# Fitting a minibinder to a Bacteroidota RING-type domain-containing protein

The surface this binder covers has two parts: a helix that mixes hydrophobic and acidic side chains, and a neighboring patch edged by a basic loop. Both belong to a RING-type domain-containing protein from Bacteroidota, possibly just one domain of it. All structures and outcomes here are computed, not measured, so read each binding effect as a prediction.

Target sequence: MCAKSEEKIACPHCQWEPDGGQYWRCDCGFVWDTFSTGAICPACQKRHKYTMCPTCSKVSLHIDWYHNPIDLEIETLLEEVVVVPKTTRR

Starting 91-residue minibinder: GKKLSKEQLEELGDRATEIVIKHPKIPAIWIFERLFDKLRKRGYENNVDEILRRFEARLKEMAKKGEVSPEEMRKAFREAVSEVMKEEAAQ

Folding the sequences together gives this model.
Amino acid sequence: MCAKSEEKIACPHCQWEPDGGQYWRCDCGFVWDTFSTGAICPACQKRHKYTMCPTCSKVSLHIDWYHNPIDLEIETLLEEVVVVPKTTRR
Amino acid sequence: GKKLSKEQLEELGDRATEIVIKHPKIPAIWIFERLFDKLRKRGYENNVDEILRRFEARLKEMAKKGEVSPEEMRKAFREAVSEVMKEEAAQ
């Protein structure tokens, strides 16, 4: 049973990799490892679009920590669905 | 004016669900939000914020009952699109 590939998760600015520590605080006061829940506070369910790096203090979009493994995939589907007529693509 | 059809939005949601499956550590809502951000940047005027809001609400309700399957995710998105577009047509 091959382990599924894990997303490389690292700060977009300084490349620091989360280590399981609980460095993020919600407005409601709850502190947790934001990467264990995908930036959703377990206490109040608030969705945190931005994530501050505890090492360099810079803020970036949470999804950018996953090093854009999906941007090319999304742009490809947009081209195929929106730009290319279906009669020539499936 | 630049608006995608219901069928195009539904196909985008079906295809985005496949991306969610490939990236299990990224919550689905962030993948769909990124898709809609790119639609906005391309100038599409669909009410994607309302679609996302309804989709997220449906996902949260389904997750209370257990894991959300890919088929359930596709259905939730299609229903969110249908609701928003029906309301827009009525205005």
């Amino acid at each position: 049973m091959c382990a599924k590939s894990e997303e490389k998760i690292a700060c977009p600015h300084c490349q620091w990799e989360p280590d399981g520590g609980q460095y993020w605080r919600c407005d409601c006061g709850f502190v947790w490892d934001t990467f264990s829940t995908g930036a959703i506070c377990p206490a109040c369910q608030k969705r945190h679009k931005y994530t501050m790096c505890p090492t360099c203090s810079k803020v970036s979009l949470h999804i950018d920590w996953y090093h854009n493994p999906i941007d090319l995939e999304i742009e490809t589907l947009l081209e195929e669905v929106v730009v290319v007529p279906k009669t020539t693509r499936r | 004016g630049k608006k995608l059809s219901k069928e195009q939005l539904e196909e985008l949601g079906d295809r985005a669900t496949e991306i969610v499956i490939k990236h299990p550590k990224i919550p689905a809502i962030w993948i769909f939000e990124r898709l809609f951000d790119k639609l906005r940047k391309r100038g599409y005027e669909n009410n994607v914020d309302e679609i996302l809001r309804r989709f997220e609400a449906r996902l949260k309700e389904m997750a209370k009952k257990g894991e959300v399957s890919p088929e359930e995710m596709r259905k939730a998105f299609r229903e969110a699109v249908s609701e928003v577009m029906k309301e827009e047509a009525a205005q």

Each trial mutates the parent, meaning the best design so far, and is compared with it. The parent changes only where stated.

## Trial 1: Arg15 to alanine, Leu35 to arginine

Do alanine in place of Arg15 and arginine in place of Leu35 render the binder less effective?

Result: Yes, far less effective, by prediction. Ala15, in the binder's first helix, still touches target Leu77 but loses the salt bridge to Glu80. In the second helix, Leu35 rests against target Ile74 and Leu78, whereas Arg35 leaves Leu78 and hydrogen-bonds to the backbone of Ile74 and Leu77. A charge among hydrophobic residues is probably costly, though either mutation could be responsible.

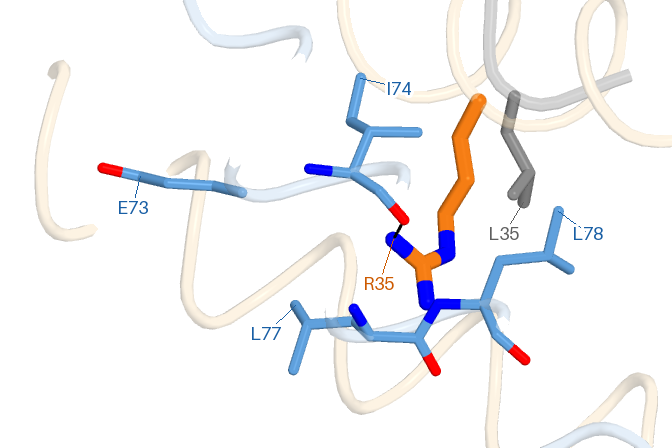
Arginine (orange) in place of Leu35 (gray), with target Ile74, Leu77 and Leu78 (blue). Each close-up shows one of several predicted models, with close polar atoms joined by dashes; the text follows the consensus of the predictions, so the two can differ.

## Trial 2: Leu12 to lysine, Arg15 to histidine

Will the target be bound less tightly with lysine in place of Leu12 and histidine in place of Arg15?

Result: Yes, predicted binding is far weaker. In the parent's first helix, Leu12 nestles among target Leu77, Leu78 and Val81, while Arg15 pairs with target Glu80. The variant cannot be placed reliably, perhaps because lysine suits that greasy patch poorly and the shorter, mostly neutral histidine cannot keep the salt bridge.

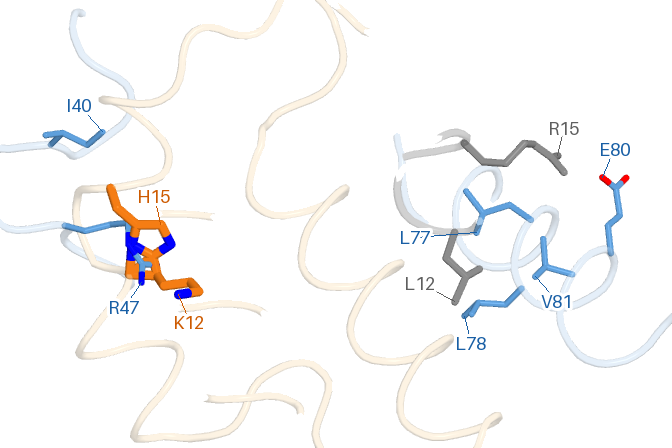
Lysine in place of Leu12 and histidine in place of Arg15, overlaid on the parent's pose, with target Leu77, Leu78, Glu80 and Val81.

## Trial 3: Ala16 to lysine

Is lysine in place of Ala16 harmful or helpful?

Result: Very harmful, the prediction suggests. Ala16, in the first helix, only grazes target Leu77. With lysine, no trustworthy complex emerges, plausibly because a charged group is unwelcome beside that hydrophobic residue.

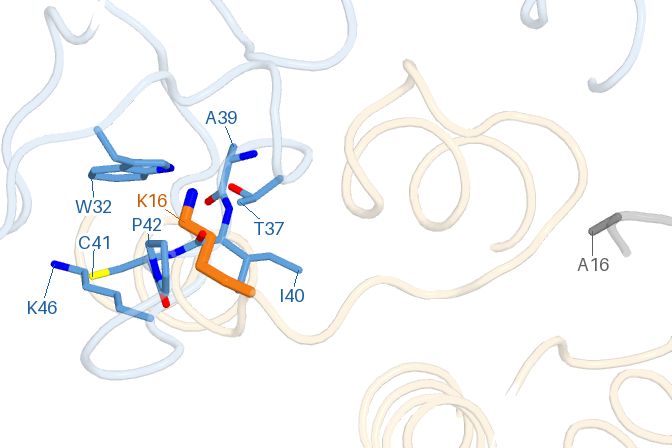
Lysine in place of Ala16, overlaid on the parent's pose, with target residues including Trp32, Ile40 and Lys46.

## Trial 4: Ala16 to asparagine, Trp30 to phenylalanine

Do asparagine in place of Ala16 and phenylalanine in place of Trp30 make the binder less effective?

Result: Yes, it is expected to be far less effective. Trp30, in the second helix, lies against target Arg47, His48, Lys49 and Ile63 and hydrogen-bonds to the Gly38 backbone. Phenylalanine cannot make that bond, and Asn16 would bring a polar group near target Leu77. The variant's placement is uncertain, and this trial cannot separate the two effects.

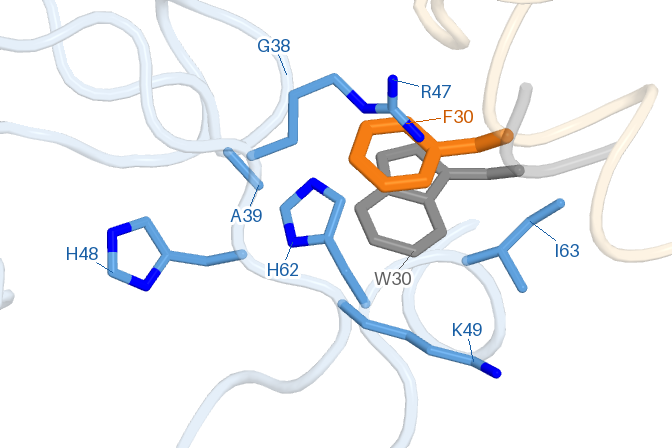
Phenylalanine in place of Trp30, with target Gly38, Arg47, His48, Lys49 and Ile63.

## Trial 5: Ile26 to leucine, Leu35 to phenylalanine

Will the target be held less tightly with leucine in place of Ile26 and phenylalanine in place of Leu35?

Result: Yes, less tightly, as modeled. Leu26, in the loop between the first two helices, keeps its contacts with target Ile63 and Tyr66, and Phe35 adds target Leu77 to Ile74 and Leu78. However, binder Leu12, Trp30 and Glu33 all lose some packing, suggesting that the new shapes disturb the surrounding fit.

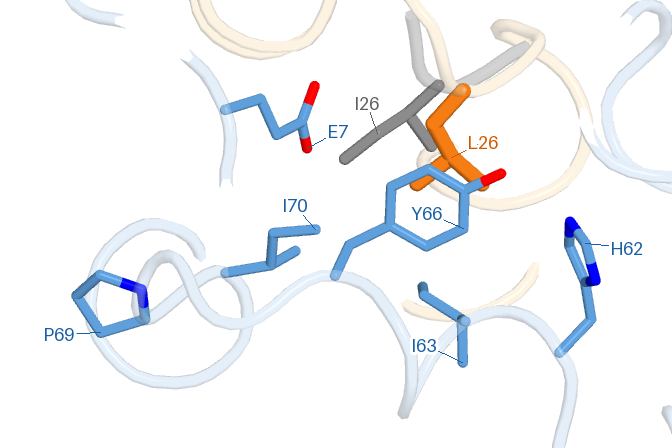
Leucine in place of Ile26, with target Ile63, Tyr66 and Ile70.

## Trial 6: Ile19 to histidine

Is histidine in place of Ile19 harmful or helpful?

Result: Harmful, by prediction. From the first helix, Ile19 leans on target Ile70, Glu73 and Ile74. Histidine gains a hydrogen bond to Glu73 but gives up both isoleucines, so hydrophobic contact seems more valuable here.

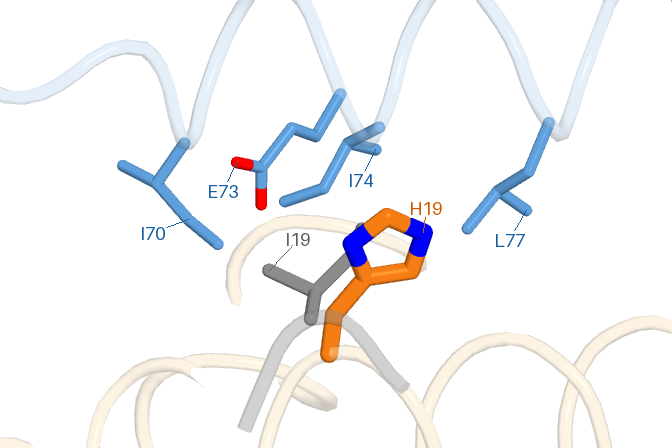
Histidine in place of Ile19, with target Ile70, Glu73 and Ile74.

## Trial 7: Ile26 to arginine, Trp30 to serine

Do arginine in place of Ile26 and serine in place of Trp30 render the binder less effective?

Result: Yes, computed binding is far poorer. Arg26 forms a salt bridge with target Glu7 and hydrogen bonds to the backbone of Tyr66 and Asn68, but leaves Ile63. Little Ser30 hardly reaches target Arg47 and Ile63, and binder Glu33 separates from target Lys49. The new polar contacts apparently cannot offset these losses.

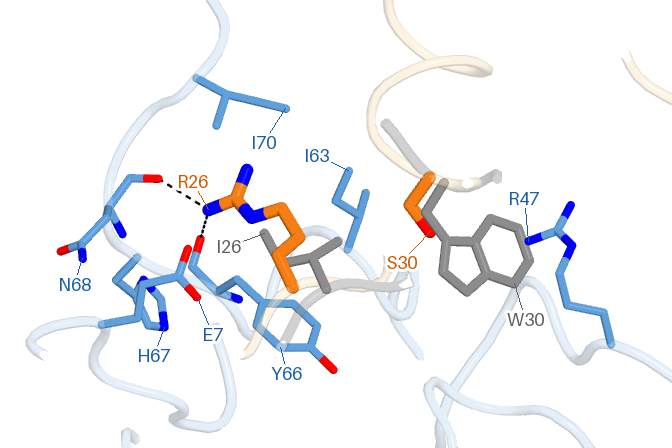
Arginine in place of Ile26 and serine in place of Trp30, with target Glu7, Arg47, Ile63 and Tyr66.

## Trial 8: Ile29 to alanine

Will the target be bound less tightly with alanine in place of Ile29?

Result: Yes, looser binding is predicted. Ile29, early in the second helix, rests on target Arg47, which alanine only brushes. Binder Ile26 picks up target Ile70, but that seems too little compensation.

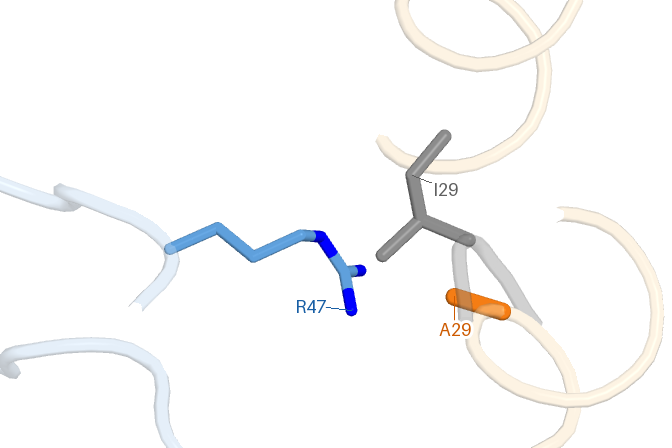
Alanine in place of Ile29, with target Arg47.

## Trial 9: Ile26 to arginine

Is arginine in place of Ile26, on its own, harmful or helpful?

Result: Very harmful, according to the computation. No dependable bound arrangement is found, suggesting that target Ile63 and Tyr66 need a nonpolar partner. This mutation alone could account for trial 7.

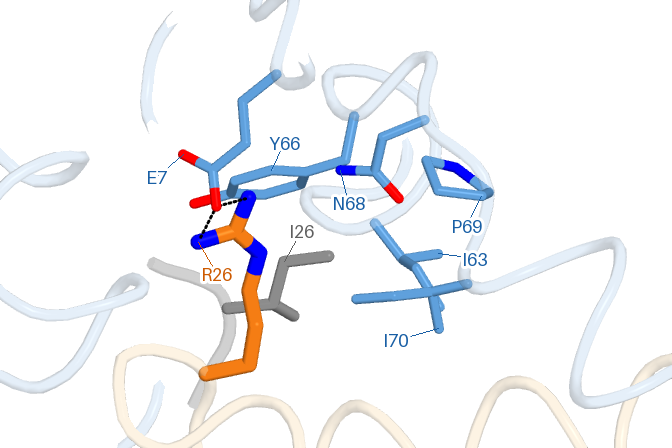
Arginine in place of Ile26, with target Glu7, Ile63 and Tyr66.

## Trial 10: Arg34 to glutamate, Glu56 to arginine

Do glutamate in place of Arg34 and arginine in place of Glu56 make the binder less effective?

Result: Yes, it is predicted to be far less effective. Arg34, in the second helix, bridges to target Asp64 and Asp71 while lying against Ile63 and Ile74. Glu56, in the third, pairs with target Arg47. Both reversals would bring like charges together, which may explain why the variant finds no convincing position.

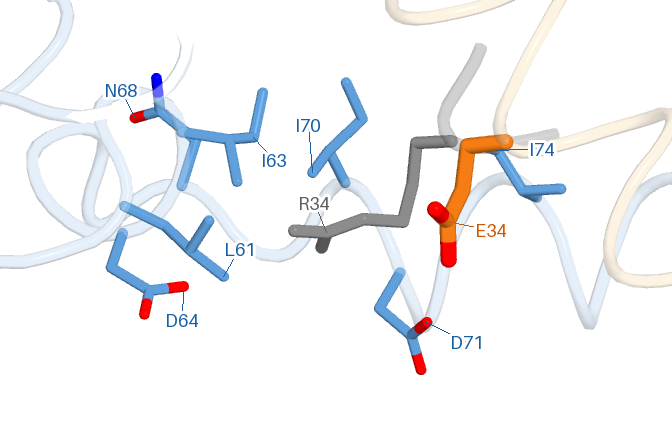
Glutamate in place of Arg34, with target Ile63, Asp64, Asp71 and Ile74.

## Trial 11: Ala16 to leucine, Lys60 to arginine

Will the target be held less tightly with leucine in place of Ala16 and arginine in place of Lys60?

Result: No, more tightly, as modeled, and this variant becomes the parent. Leu16 settles against target Leu77, which alanine scarcely reaches. In the third helix, Arg60 turns a glancing contact with target Gln45 into packing and a hydrogen bond. Either mutation could supply the gain, which comes despite binder Ile19 leaving target Ile70 and binder Ile29 leaving target Arg47.

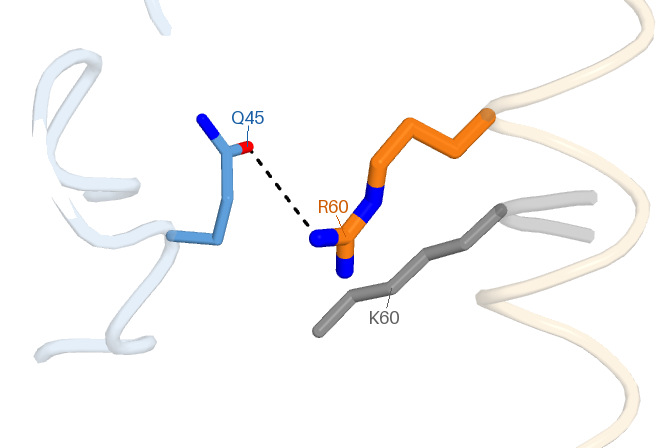
Arginine in place of Lys60, with target Gln45.

## Trial 12: Lys6 to leucine, Trp30 to asparagine

Is leucine in place of Lys6, with asparagine in place of Trp30, harmful or helpful?

Result: Helpful, the prediction suggests, and both mutations carry forward. Position 6, in the first helix, makes no lasting target contact either way. Asn30 keeps only target Ile63 from tryptophan's broad footprint, while binder Ile29 and Glu33 regain contacts with target Arg47. These changes do not clearly explain the improvement.

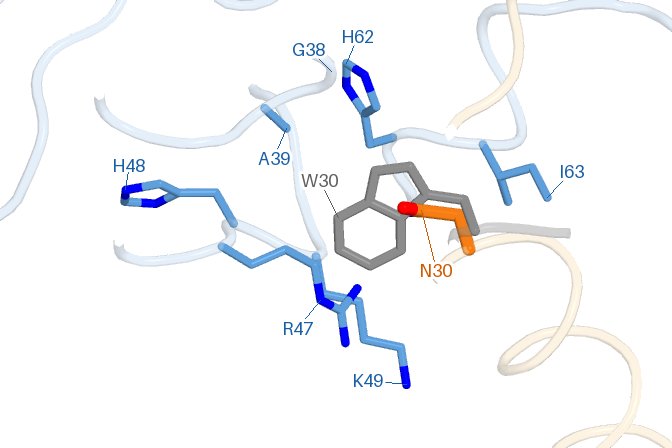
Asparagine in place of Trp30, with target Gly38, Arg47 and Ile63.

## Trial 13: Asn30 to phenylalanine

Does phenylalanine in place of Asn30 render the binder less effective?

Result: No, more effective, by prediction, making this the new parent. Asparagine touches only target Ile63, whereas the ring also reaches Ala39, Arg47, His48, Lys49 and His62, probably filling this patch better. In hindsight, Asn16 looks the likelier culprit in trial 4, although that trial has a different parent.

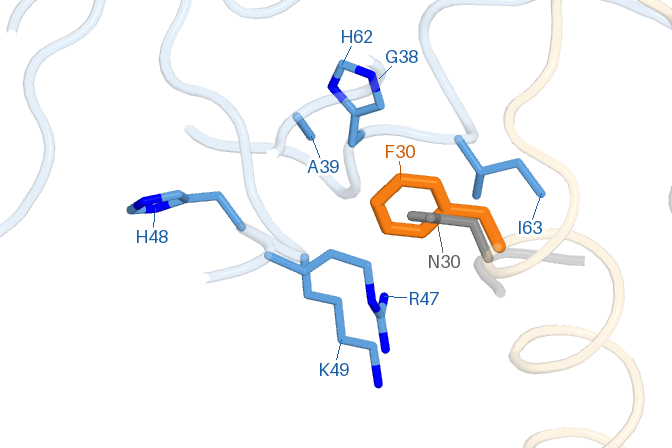
Phenylalanine in place of Asn30, with target Ala39, Arg47, His48, Lys49, His62 and Ile63.

## Trial 14: Ala57 to isoleucine, Glu67 to proline

Will the target be bound less tightly with isoleucine in place of Ala57 and proline in place of Glu67?

Result: No, predicted binding is about equally tight, and the parent stays. Neither position 57 in the third helix nor position 67 in a loop consistently meets the target, before or after, which probably explains the indifference.

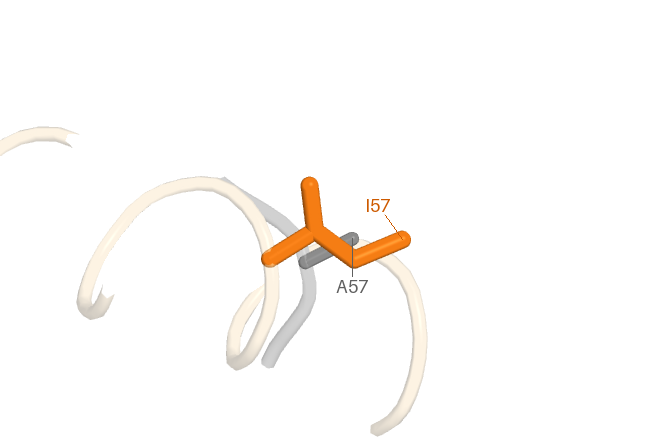
Isoleucine in place of Ala57, with no target residue near enough to show.

## Trial 15: Ile26 to tryptophan, Glu33 to alanine

Is tryptophan in place of Ile26, with alanine in place of Glu33, harmful or helpful?

Result: Very harmful, as computed, with no reliable placement. Tryptophan may be too bulky for the spot Ile26 occupies against target Ile63, Tyr66 and Asn68. Alanine also removes the second helix's Glu33 salt bridges to target Arg47 and Lys49. Either mutation could dominate.

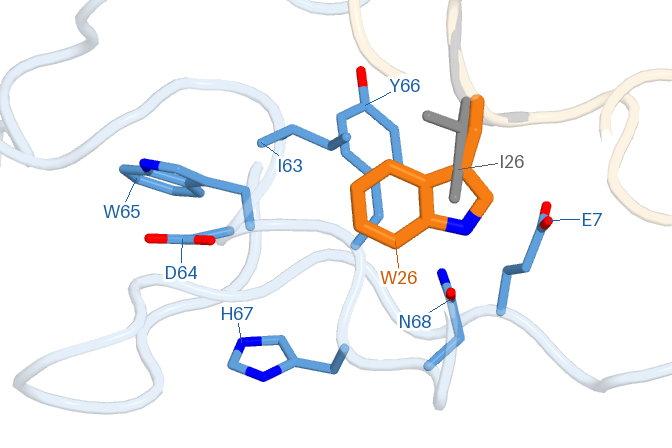
Tryptophan in place of Ile26, overlaid on the parent's pose, with target Ile63, Tyr66 and Asn68.

## Trial 16: Pro24 to lysine, Arg34 to histidine

Do lysine in place of Pro24 and histidine in place of Arg34 make the binder less effective?

Result: Yes, weaker binding is expected. His34 still touches target Ile63 and Ile74, but trades the salt bridges with Asp64 and Asp71 for a hydrogen bond to Asp71. Lys24 loses proline's faint contact with target Glu7. Lost charge pairing is a plausible cause, though a more flexible binder loop may contribute.

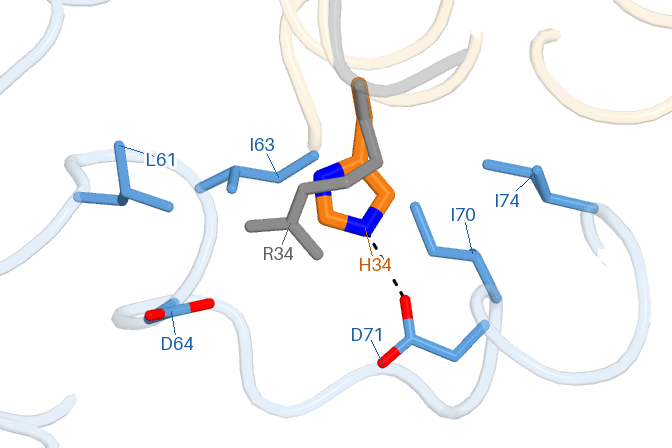
Histidine in place of Arg34, with target Ile63, Asp64, Asp71 and Ile74.

## Trial 17: Ile29 to valine, Arg60 to histidine

Will the target be held less tightly with valine in place of Ile29 and histidine in place of Arg60?

Result: No, about equally tightly in the model, so the parent remains. Valine, unlike alanine, is long enough to rest on target Arg47. His60 gives up contact with target Ile40 and a hydrogen bond to the Gln45 backbone. That tolerance hints, without proving, that Leu16 matters more in trial 11.

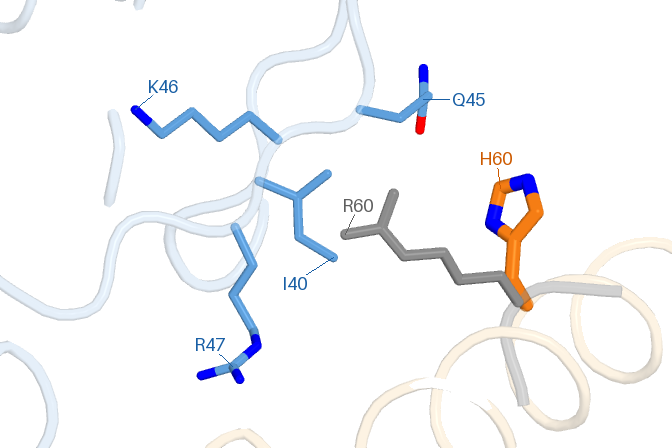
Histidine in place of Arg60, with target Ile40 and Gln45.

## Trial 18: Lys22 to threonine, Arg42 to asparagine

Is threonine in place of Lys22, with asparagine in place of Arg42, harmful or helpful?

Result: Neither, the prediction suggests, and the parent is kept. Thr22, ending the first helix, loses the salt bridge to target Glu73. Asn42, late in the second, loses bridges to target Glu75 and Glu79 and contact with Leu78. These pairs may contribute little because water competes for them at the interface's edge.

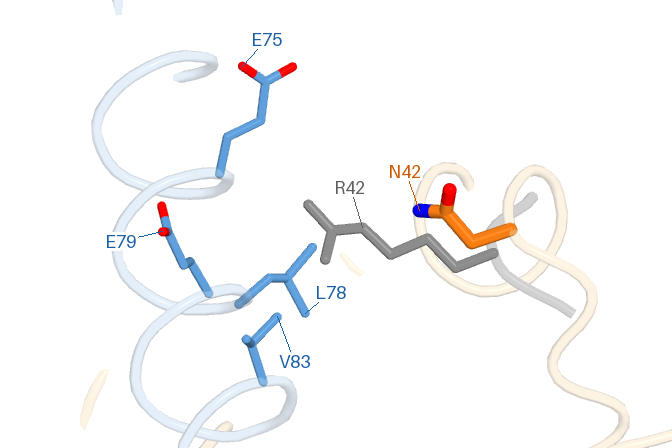
Asparagine in place of Arg42, with target Glu75, Leu78 and Glu79.

## What this target wants from a binder

The best design comes from trial 13 and is predicted to bind far better than the start. It carries leucine in place of both Lys6 and Ala16, phenylalanine in place of Trp30, and arginine in place of Lys60.

Final sequence: GKKLSLEQLEELGDRLTEIVIKHPKIPAIFIFERLFDKLRKRGYENNVDEILRRFEARLREMAKKGEVSPEEMRKAFREAVSEVMKEEAAQ

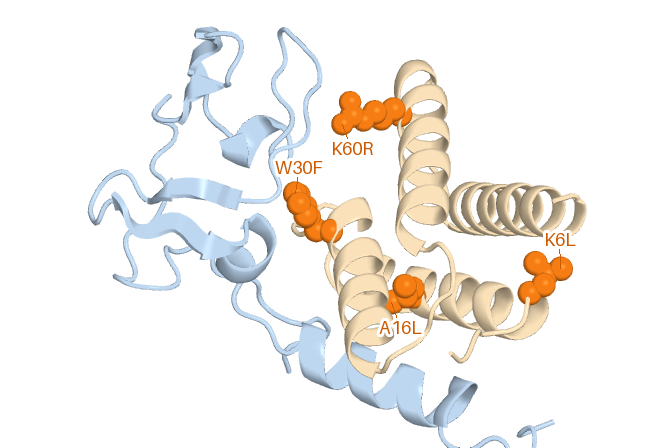
The final complex, with the target pale blue, the binder pale orange and side chains that differ from the start as orange spheres.

Along the target helix, the predictions favor aliphatic side chains at binder positions 12, 16, 19 and 35, covering target Ile74, Leu77, Leu78 and Val81. On the neighboring patch, they favor isoleucine at 26 against target Ile63 and Tyr66, phenylalanine at 30, and isoleucine or valine at 29 against target Arg47.

They also favor keeping complementary charges: binder Arg34 with target Asp64 and Asp71, binder Arg15 with target Glu80, and binder Glu33 and Glu56 with the target's basic loop. That evidence comes from paired mutations, so each residue's share is uncertain. Binder Lys22, Arg42 and Arg60 appear more replaceable.

The modeled outcomes argue against charged or polar groups at 12, 16, 19, 26 and 35, against shrinking 29 to alanine, and, more tentatively, against bulky rings at 26 or 35 and reversed charges at 34 and 56. On this surface, they generally disfavor gaining a hydrogen bond at the cost of a snug hydrophobic contact.